Mutants of a minibinder against a FecR domain protein

The starting design, a 63-residue minibinder, laid one strand and one helix against the target, a FecR domain-containing protein from Rhodospirillales. All structures here, and every gain, loss or tie in binding, were computed rather than measured.

Target sequence: MTLRSRPAAALLASILLTSPAWAADPIGLVKTLSGDATVTRGEQVVPLTAGADLFRDDMVATDADSSLGITFRDDTTLSMGPKSRVALNDFAFDPAHDDVKLGVHMQKGTFSMTSGQTAKLAPDKVSVTTPTMTIGIRGTSFLIEVAGDE

Starting binder: SDEDEKIIEEFLRIAEKFFENDRKELDEAEEPDYVEVGIWAKFKDSNGNLRTLSKSAELRKRQ

Modelled complex:
Amino acid sequence: MTLRSRPAAALLASILLTSPAWAADPIGLVKTLSGDATVTRGEQVVPLTAGADLFRDDMVATDADSSLGITFRDDTTLSMGPKSRVALNDFAFDPAHDDVKLGVHMQKGTFSMTSGQTAKLAPDKVSVTTPTMTIGIRGTSFLIEVAGDE
Amino acid sequence: SDEDEKIIEEFLRIAEKFFENDRKELDEAEEPDYVEVGIWAKFKDSNGNLRTLSKSAELRKRQ
Repeated sequence: MTLRSRPAAALLASILLTSPAWAADPIGLVKTLSGDATVTRGEQVVPLTAGADLFRDDMVATDADSSLGITFRDDTTLSMGPKSRVALNDFAFDPAHDDVKLGVHMQKGTFSMTSGQTAKLAPDKVSVTTPTMTIGIRGTSFLIEVAGDE
Repeated sequence: SDEDEKIIEEFLRIAEKFFENDRKELDEAEEPDYVEVGIWAKFKDSNGNLRTLSKSAELRKRQ
């Protein structure tokens, strides 16, 4: 009959240490918005507003007569014209540990992308895909019109 | 094939706009006097082969 006092407090502490990461770090934000835009996040479709945070795996869409500007944490900017859709497939920006990357898939619409720090530090870590090709640049910016599926 | 040629033409249009934009940025900036820029694309052709397209240029200020 000794120190058999409860390990239950240790079990409760273990539960507290497994706090869910419900607040994932944003990868960027909506800088500008004209008209209407949405984000598909998992199975939910949410209207966007200027200043809204964006997260990895978000799919962003603009309506007709609409435009949207995204600023990523590495200072990359992505502008979307009307009837456009982009998936934000990947992002990391921790240059102290050589962990930088930016991956987007432009499904349809019109886009302008201006290089940020990831493109300057590691241009091969920026991945831009369309239905027909994977594009890479060493430069300042590019514009593209993606026909998409009919 | 016609599909492969359409993709190549798409890349060339993208590249043309890319160089035009970088030239405008260079001309409007006070420095530098020139930049080296490049654009490349990869696609799967109609035979299933991975193709790489690339264009590069040294852009200099007009005047």

Residues numbered above 130 are the target's, and the rest are the binder's. The binder strand paired with the target's through backbone hydrogen bonds from Gly38, Trp40 and Lys42 to Arg138, Gly136 and Thr134. The helix ran alongside, from Thr132 to the loop at Thr140. Each mutant was made from the best design so far, called the reference, and compared with it.

The first mutant had valine in place of Ile7, tyrosine in place of Asp22 and leucine in place of Ala41, which had contacted Thr132, the Thr140 loop and Met133 respectively. It was expected to bind far less avidly. No reliable pose emerged; lost hydrogen bonds at 22 or crowding at 41 were possible causes.

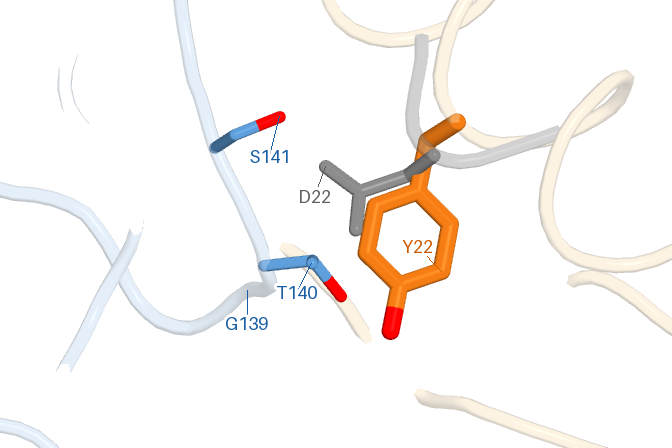
Tyrosine in place of Asp22, overlaid on the reference pose near Gly139, Thr140 and Ser141, with the old side chain gray, the new orange and target residues blue. The close-ups each come from a single predicted structure, whose polar contacts are dashed; the description keeps to bonds found in a majority of the models.

Next came aspartate in place of both Glu10 and Glu25, and valine in place of Ala41. Glu10 had hydrogen-bonded to Thr132, Glu25 had touched Thr140, and Ala41 had met Met133. The computed verdict was greatly reduced binding. The complex was uncertain, but the shorter acids may have fallen short of their threonines.

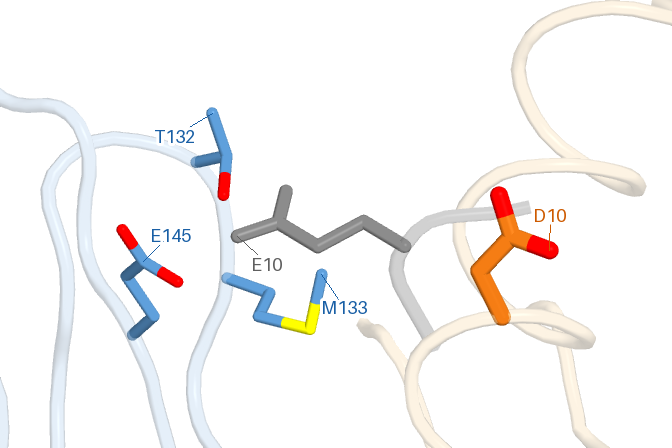
Aspartate in place of Glu10, overlaid on the reference pose near Thr132 and Met133.

Glutamine went in place of Lys17, which grazed Leu143, glutamate in place of strand-paired Gly38, and threonine in place of Glu58, which had no steady contact. Predicted affinity was higher, and this became the reference. Gln17 packed on Leu143, while Glu38 kept the pairing and added a salt bridge to Arg138, a plausible source of the gain.

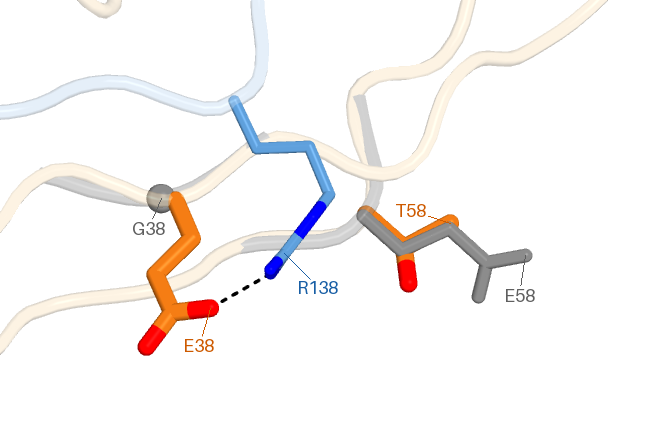
Glutamate in place of Gly38 and threonine in place of Glu58, with Arg138 drawn.

Another mutant carried glutamine in place of Asn21, glycine in place of Glu38 and phenylalanine in place of Ile39. Asn21 had brushed Leu143, Glu38 had held Arg138, and Ile39 had rested on Ile135 and Ile137. Modelled binding strength shrank sharply, leaving no dependable pose. Glycine could not form the salt bridge, and the ring may have fitted poorly.

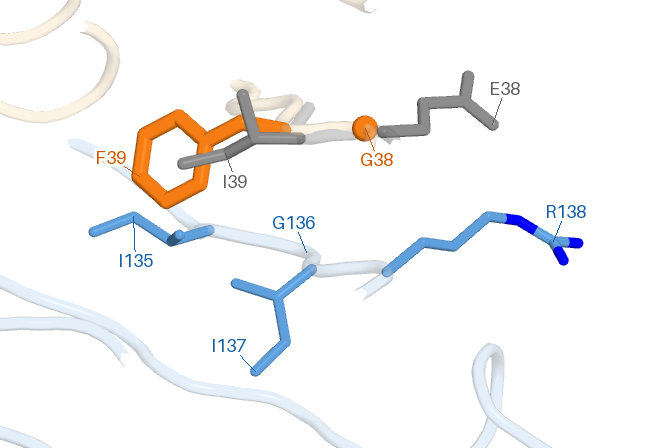
Glycine in place of Glu38 and phenylalanine in place of Ile39, beside Ile135 through Arg138.

Methionine was tried in place of Ile14, which packed on Ile144, with leucine in place of Ile39, the partner of Ile135 and Ile137. This binder was predicted to stick much less tightly. Met14 also reached Met133 and Ile135, but Leu39 only skimmed the strand. Isoleucine's branching near the backbone, which suits strands, perhaps mattered more than extra reach.

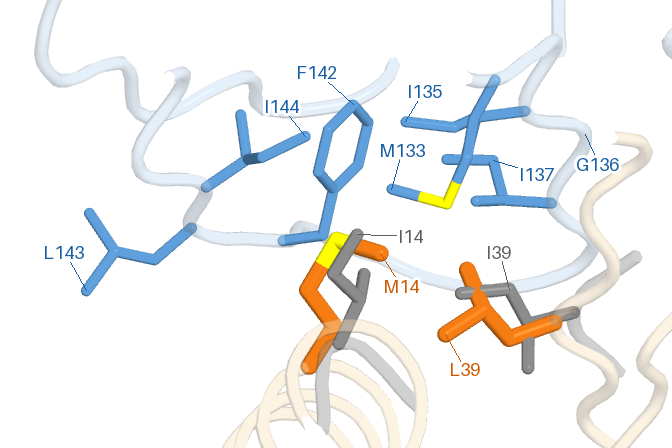
Methionine in place of Ile14 and leucine in place of Ile39, near Ile135, Ile137 and Ile144.

Lysine went in place of Asp2, off the interface, and glutamine in place of Asp22, which hydrogen-bonded to Thr140. According to the prediction, the binder held the target better, and it became the reference. Gln22 kept those bonds and reached the Ser141 backbone, while Glu25 gained a bond to Thr140. A longer amide, able to donate and accept hydrogen bonds, seemed to suit this loop.

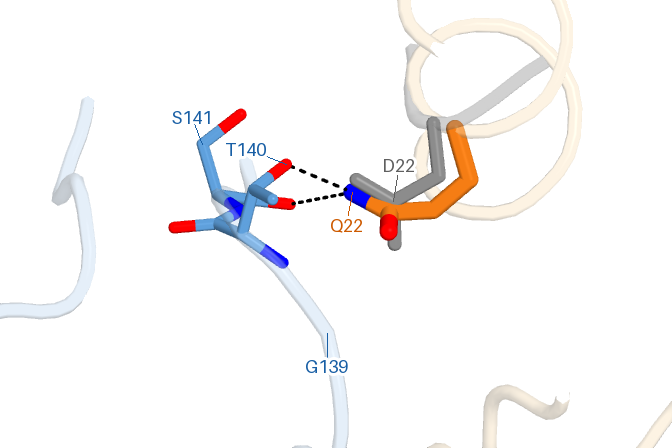
Glutamine in place of Asp22, beside Gly139, Thr140 and Ser141.

Tryptophan was put in place of both Ile14, on Ile144, and Phe18, on Ile137, Gly139 and Ser141. The mutant was expected to bind far less avidly. It found no convincing pose, possibly because two such large rings overfilled the space between helix and target.

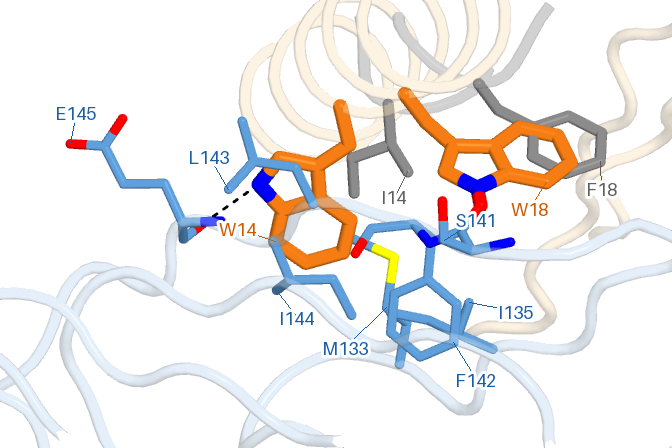
Tryptophan in place of Ile14 and Phe18, near Met133, Phe142 and Ile144.

Then came arginine in place of Glu10, histidine in place of Phe11 and alanine in place of Ile14, which together had covered Thr132, Met133 and Ile144. The modelled verdict was much reduced binding. The pose was unresolved; stripping hydrophobic surface from the helix was one likely cause.

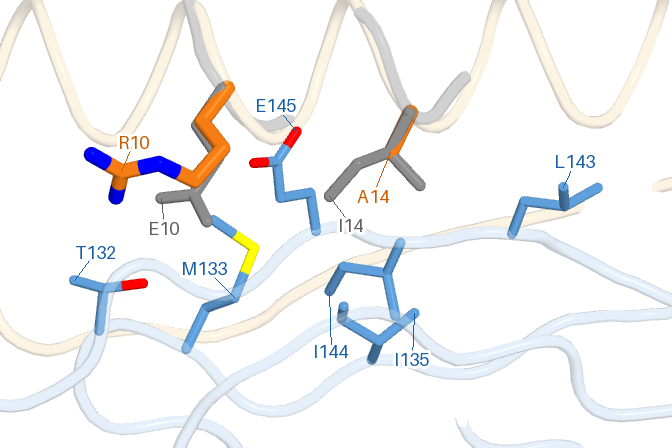
Arginine in place of Glu10 and alanine in place of Ile14, overlaid on the reference pose near Thr132, Met133 and Ile144.

Serine in place of Ile7, tyrosine in place of Phe18 and glycine in place of Ala41 altered the partners of Thr132, Ile137 and Met133. Predicted affinity was far lower. Tyr18 hydrogen-bonded to the Arg138 backbone, but Ser7 and Gly41 hardly met the target, and Gln22 lost its bond to the Thr140 backbone. The new bond apparently could not repay those losses.

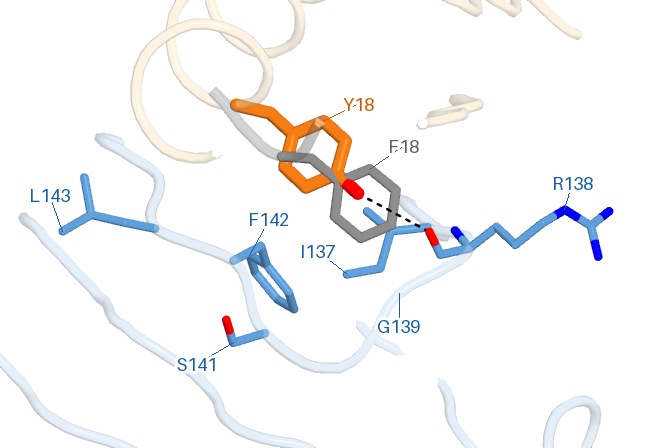
Tyrosine in place of Phe18, near Ile137, Arg138 and Phe142.

Leucine went in place of Phe18, which lay on Ile137, Gly139 and Ser141, and tryptophan in place of Glu38, against Arg138. Computed binding strength shrank greatly. Leu18 kept Ile137 and met Phe142 but left Gly139 and Ser141, while Trp38 still paired and packed with Arg138. Losing the flat ring, the negative charge or both may have been responsible.

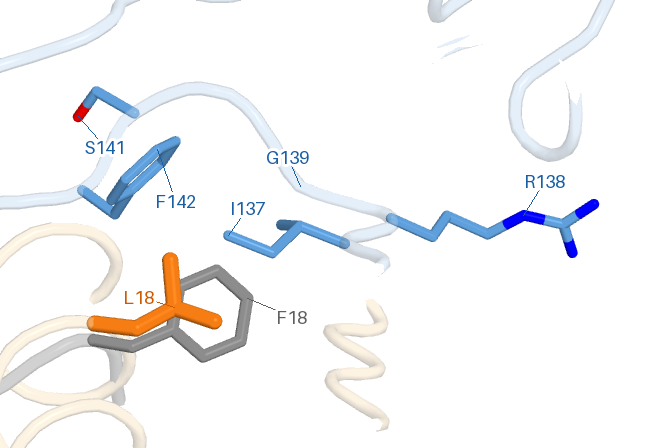
Leucine in place of Phe18, near Ile137, Gly139 and Phe142.

Tyrosine in place of Phe18 returned, with histidine in place of Ala41, changing the contacts to Ile137 and Met133. The binder was predicted to stick far less tightly, and its placement was uncertain. Both edits brought bulk and polarity to largely hydrophobic surface.

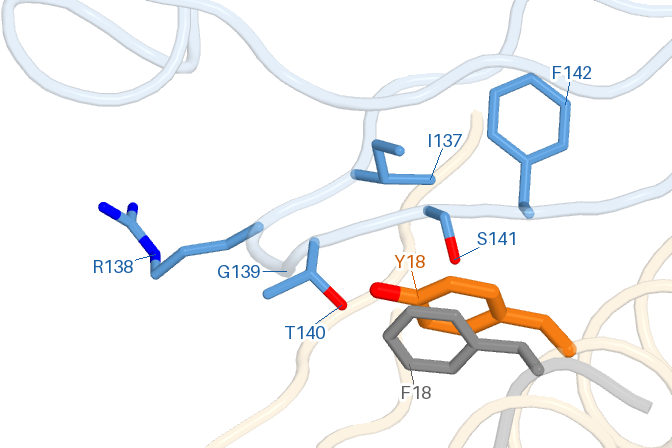
Tyrosine in place of Phe18, beside Ile137 through Phe142.

Aspartate went in place of Val37, which brushed Arg138, with valine in place of Ala41 and isoleucine in place of Phe43, both on Met133. The prediction made this binder much worse at holding the target. With no trustworthy pose, disturbed packing around Met133 remained a guess.

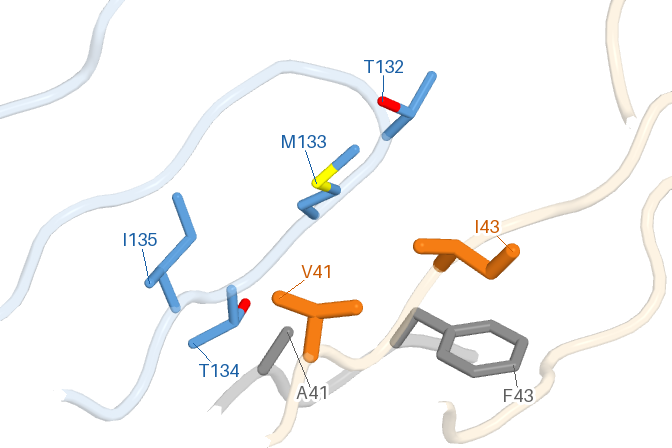
Valine in place of Ala41 and isoleucine in place of Phe43, near Met133 and Ile135.

The following mutant had arginine in place of Glu3, isoleucine in place of Asn21 and proline in place of Val37. Glu3 had lacked steady contact, while the others had grazed Leu143 and Arg138 respectively. It was expected to bind more avidly and became the reference. Arg3 and Pro37 made only glancing contacts, but Ile21 packed on Phe142 and Leu143, so covering that hydrophobic patch probably helped.

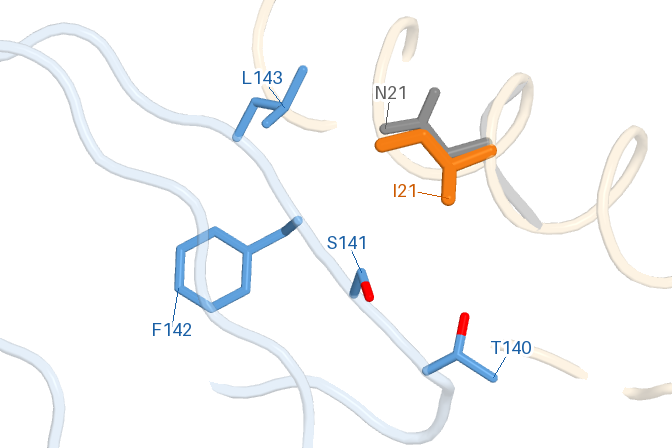
Isoleucine in place of Asn21, beside Phe142 and Leu143.

Along the strand went leucine in place of Glu38, phenylalanine in place of Ala41 and isoleucine in place of Lys42, the partners of Arg138, Met133 and Thr134. The computed verdict was reduced binding. Backbone pairing survived, but the salt bridge vanished. Phe41 reached Ile135 and may have displaced the helix, since Glu10 lost its bond to Thr132 and Phe11 left Met133.

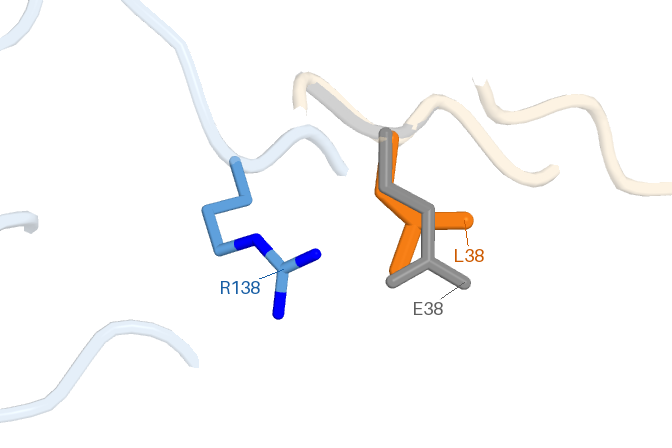
Leucine in place of Glu38, beside Arg138.

Lysine in place of Ile7, glutamine in place of Ile14 and leucine in place of Phe43 changed residues resting on Thr132, Ile144 and Met133. Modelled affinity was far lower, with no settled pose. Polar side chains on the helix's packing face were a plausible cause.

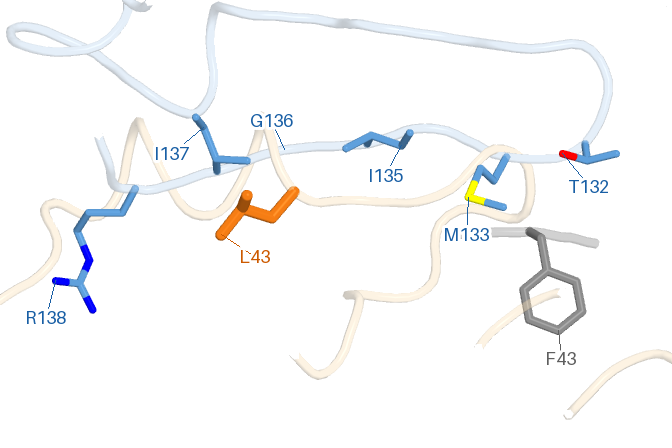
Leucine in place of Phe43, overlaid on the reference pose near Met133 and Ile135.

Tyrosine went in place of Phe11, on Met133, and serine in place of Glu36, which skimmed Arg138. Predicted binding strength persisted, about unchanged, and the reference stayed. Tyr11 still packed on Met133 and Ser36 made no steady contact, suggesting that the ring was enough at 11 and that Glu36 added little.

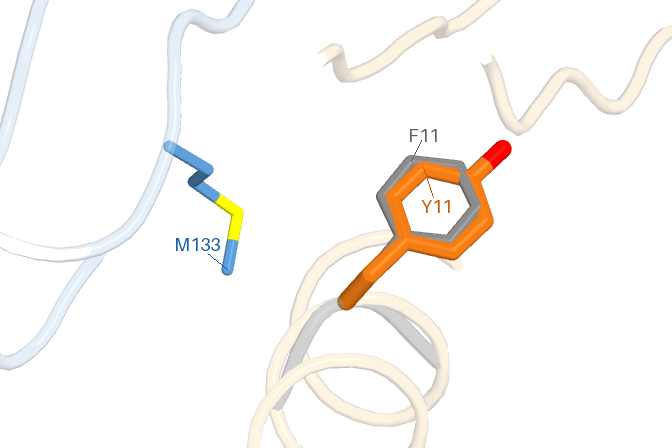
Tyrosine in place of Phe11, beside Met133.

Aspartate went in place of Arg3, near Pro131, arginine in place of Lys42, paired with Thr134, and glutamine in place of Phe43, on Met133. This binder was predicted to stick much less tightly. No clear pose formed, perhaps because Met133 had lost an aromatic partner.

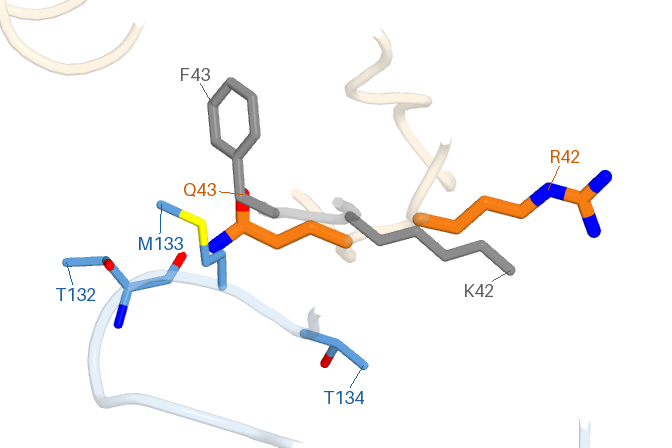
Arginine in place of Lys42 and glutamine in place of Phe43, overlaid on the reference pose near Met133 and Thr134.

Leucine in place of Phe18 was combined with asparagine in place of Trp40; both rings had covered Ile137. According to the prediction, the binder held the target far worse. Asn40 kept its pairing with Gly136 but left Ile137, Leu18 traded Gly139 for Phe142, and Glu38 lost its salt bridge. New contacts from Gln17 and Glu25 apparently did not compensate.

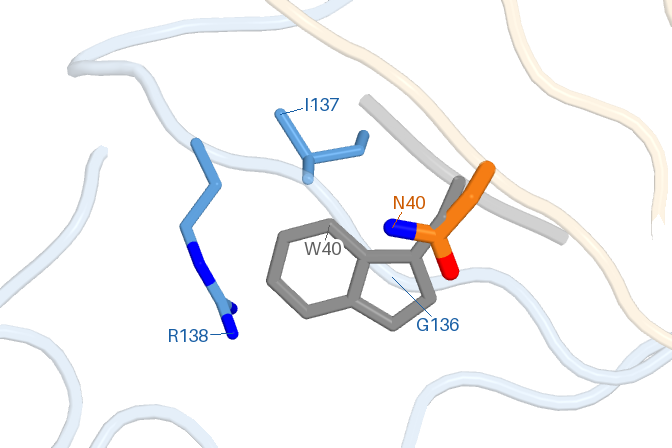
Asparagine in place of Trp40, beside Gly136, Ile137 and Arg138.

The best design carried Lys2, Arg3, Gln17, Ile21, Gln22, Pro37, Glu38 and Thr58. It had a confidently modelled interface and was predicted to bind far better than the start.

Final binder: SKRDEKIIEEFLRIAEQFFEIQRKELDEAEEPDYVEPEIWAKFKDSNGNLRTLSKSATLRKRQ

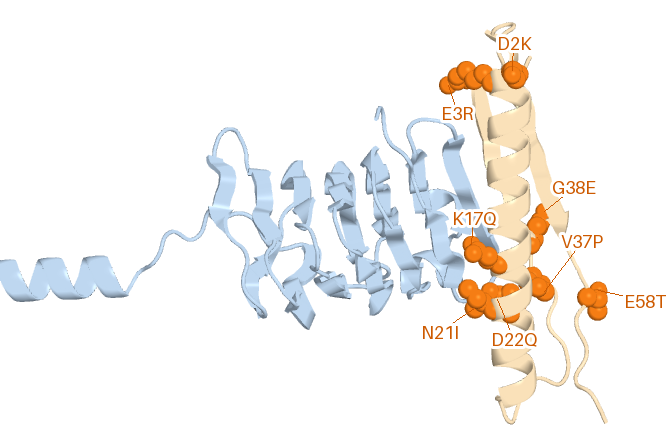
The final complex, with the target pale blue, the binder pale orange and side chains changed from the start as orange spheres.

Because edits always came in groups, the preferences at individual positions were inferences. The predictions favored a strand paired with the target's Thr134, Gly136 and Arg138, carrying glutamate at 38 for the salt bridge, isoleucine at 39, tryptophan at 40, alanine at 41 and phenylalanine at 43. On the helix they favored isoleucines at 7, 14 and 21, phenylalanine or tyrosine at 11, and phenylalanine at 18. Long polar side chains suited the target's loops: Glu10 at Thr132, and Gln22 and Glu25 at Thr140. The changes to avoid were resizing Ala41, replacing the rings at 18, 40 or 43, dropping the charge at 38, and putting polar or oversized side chains where the binder's isoleucines packed.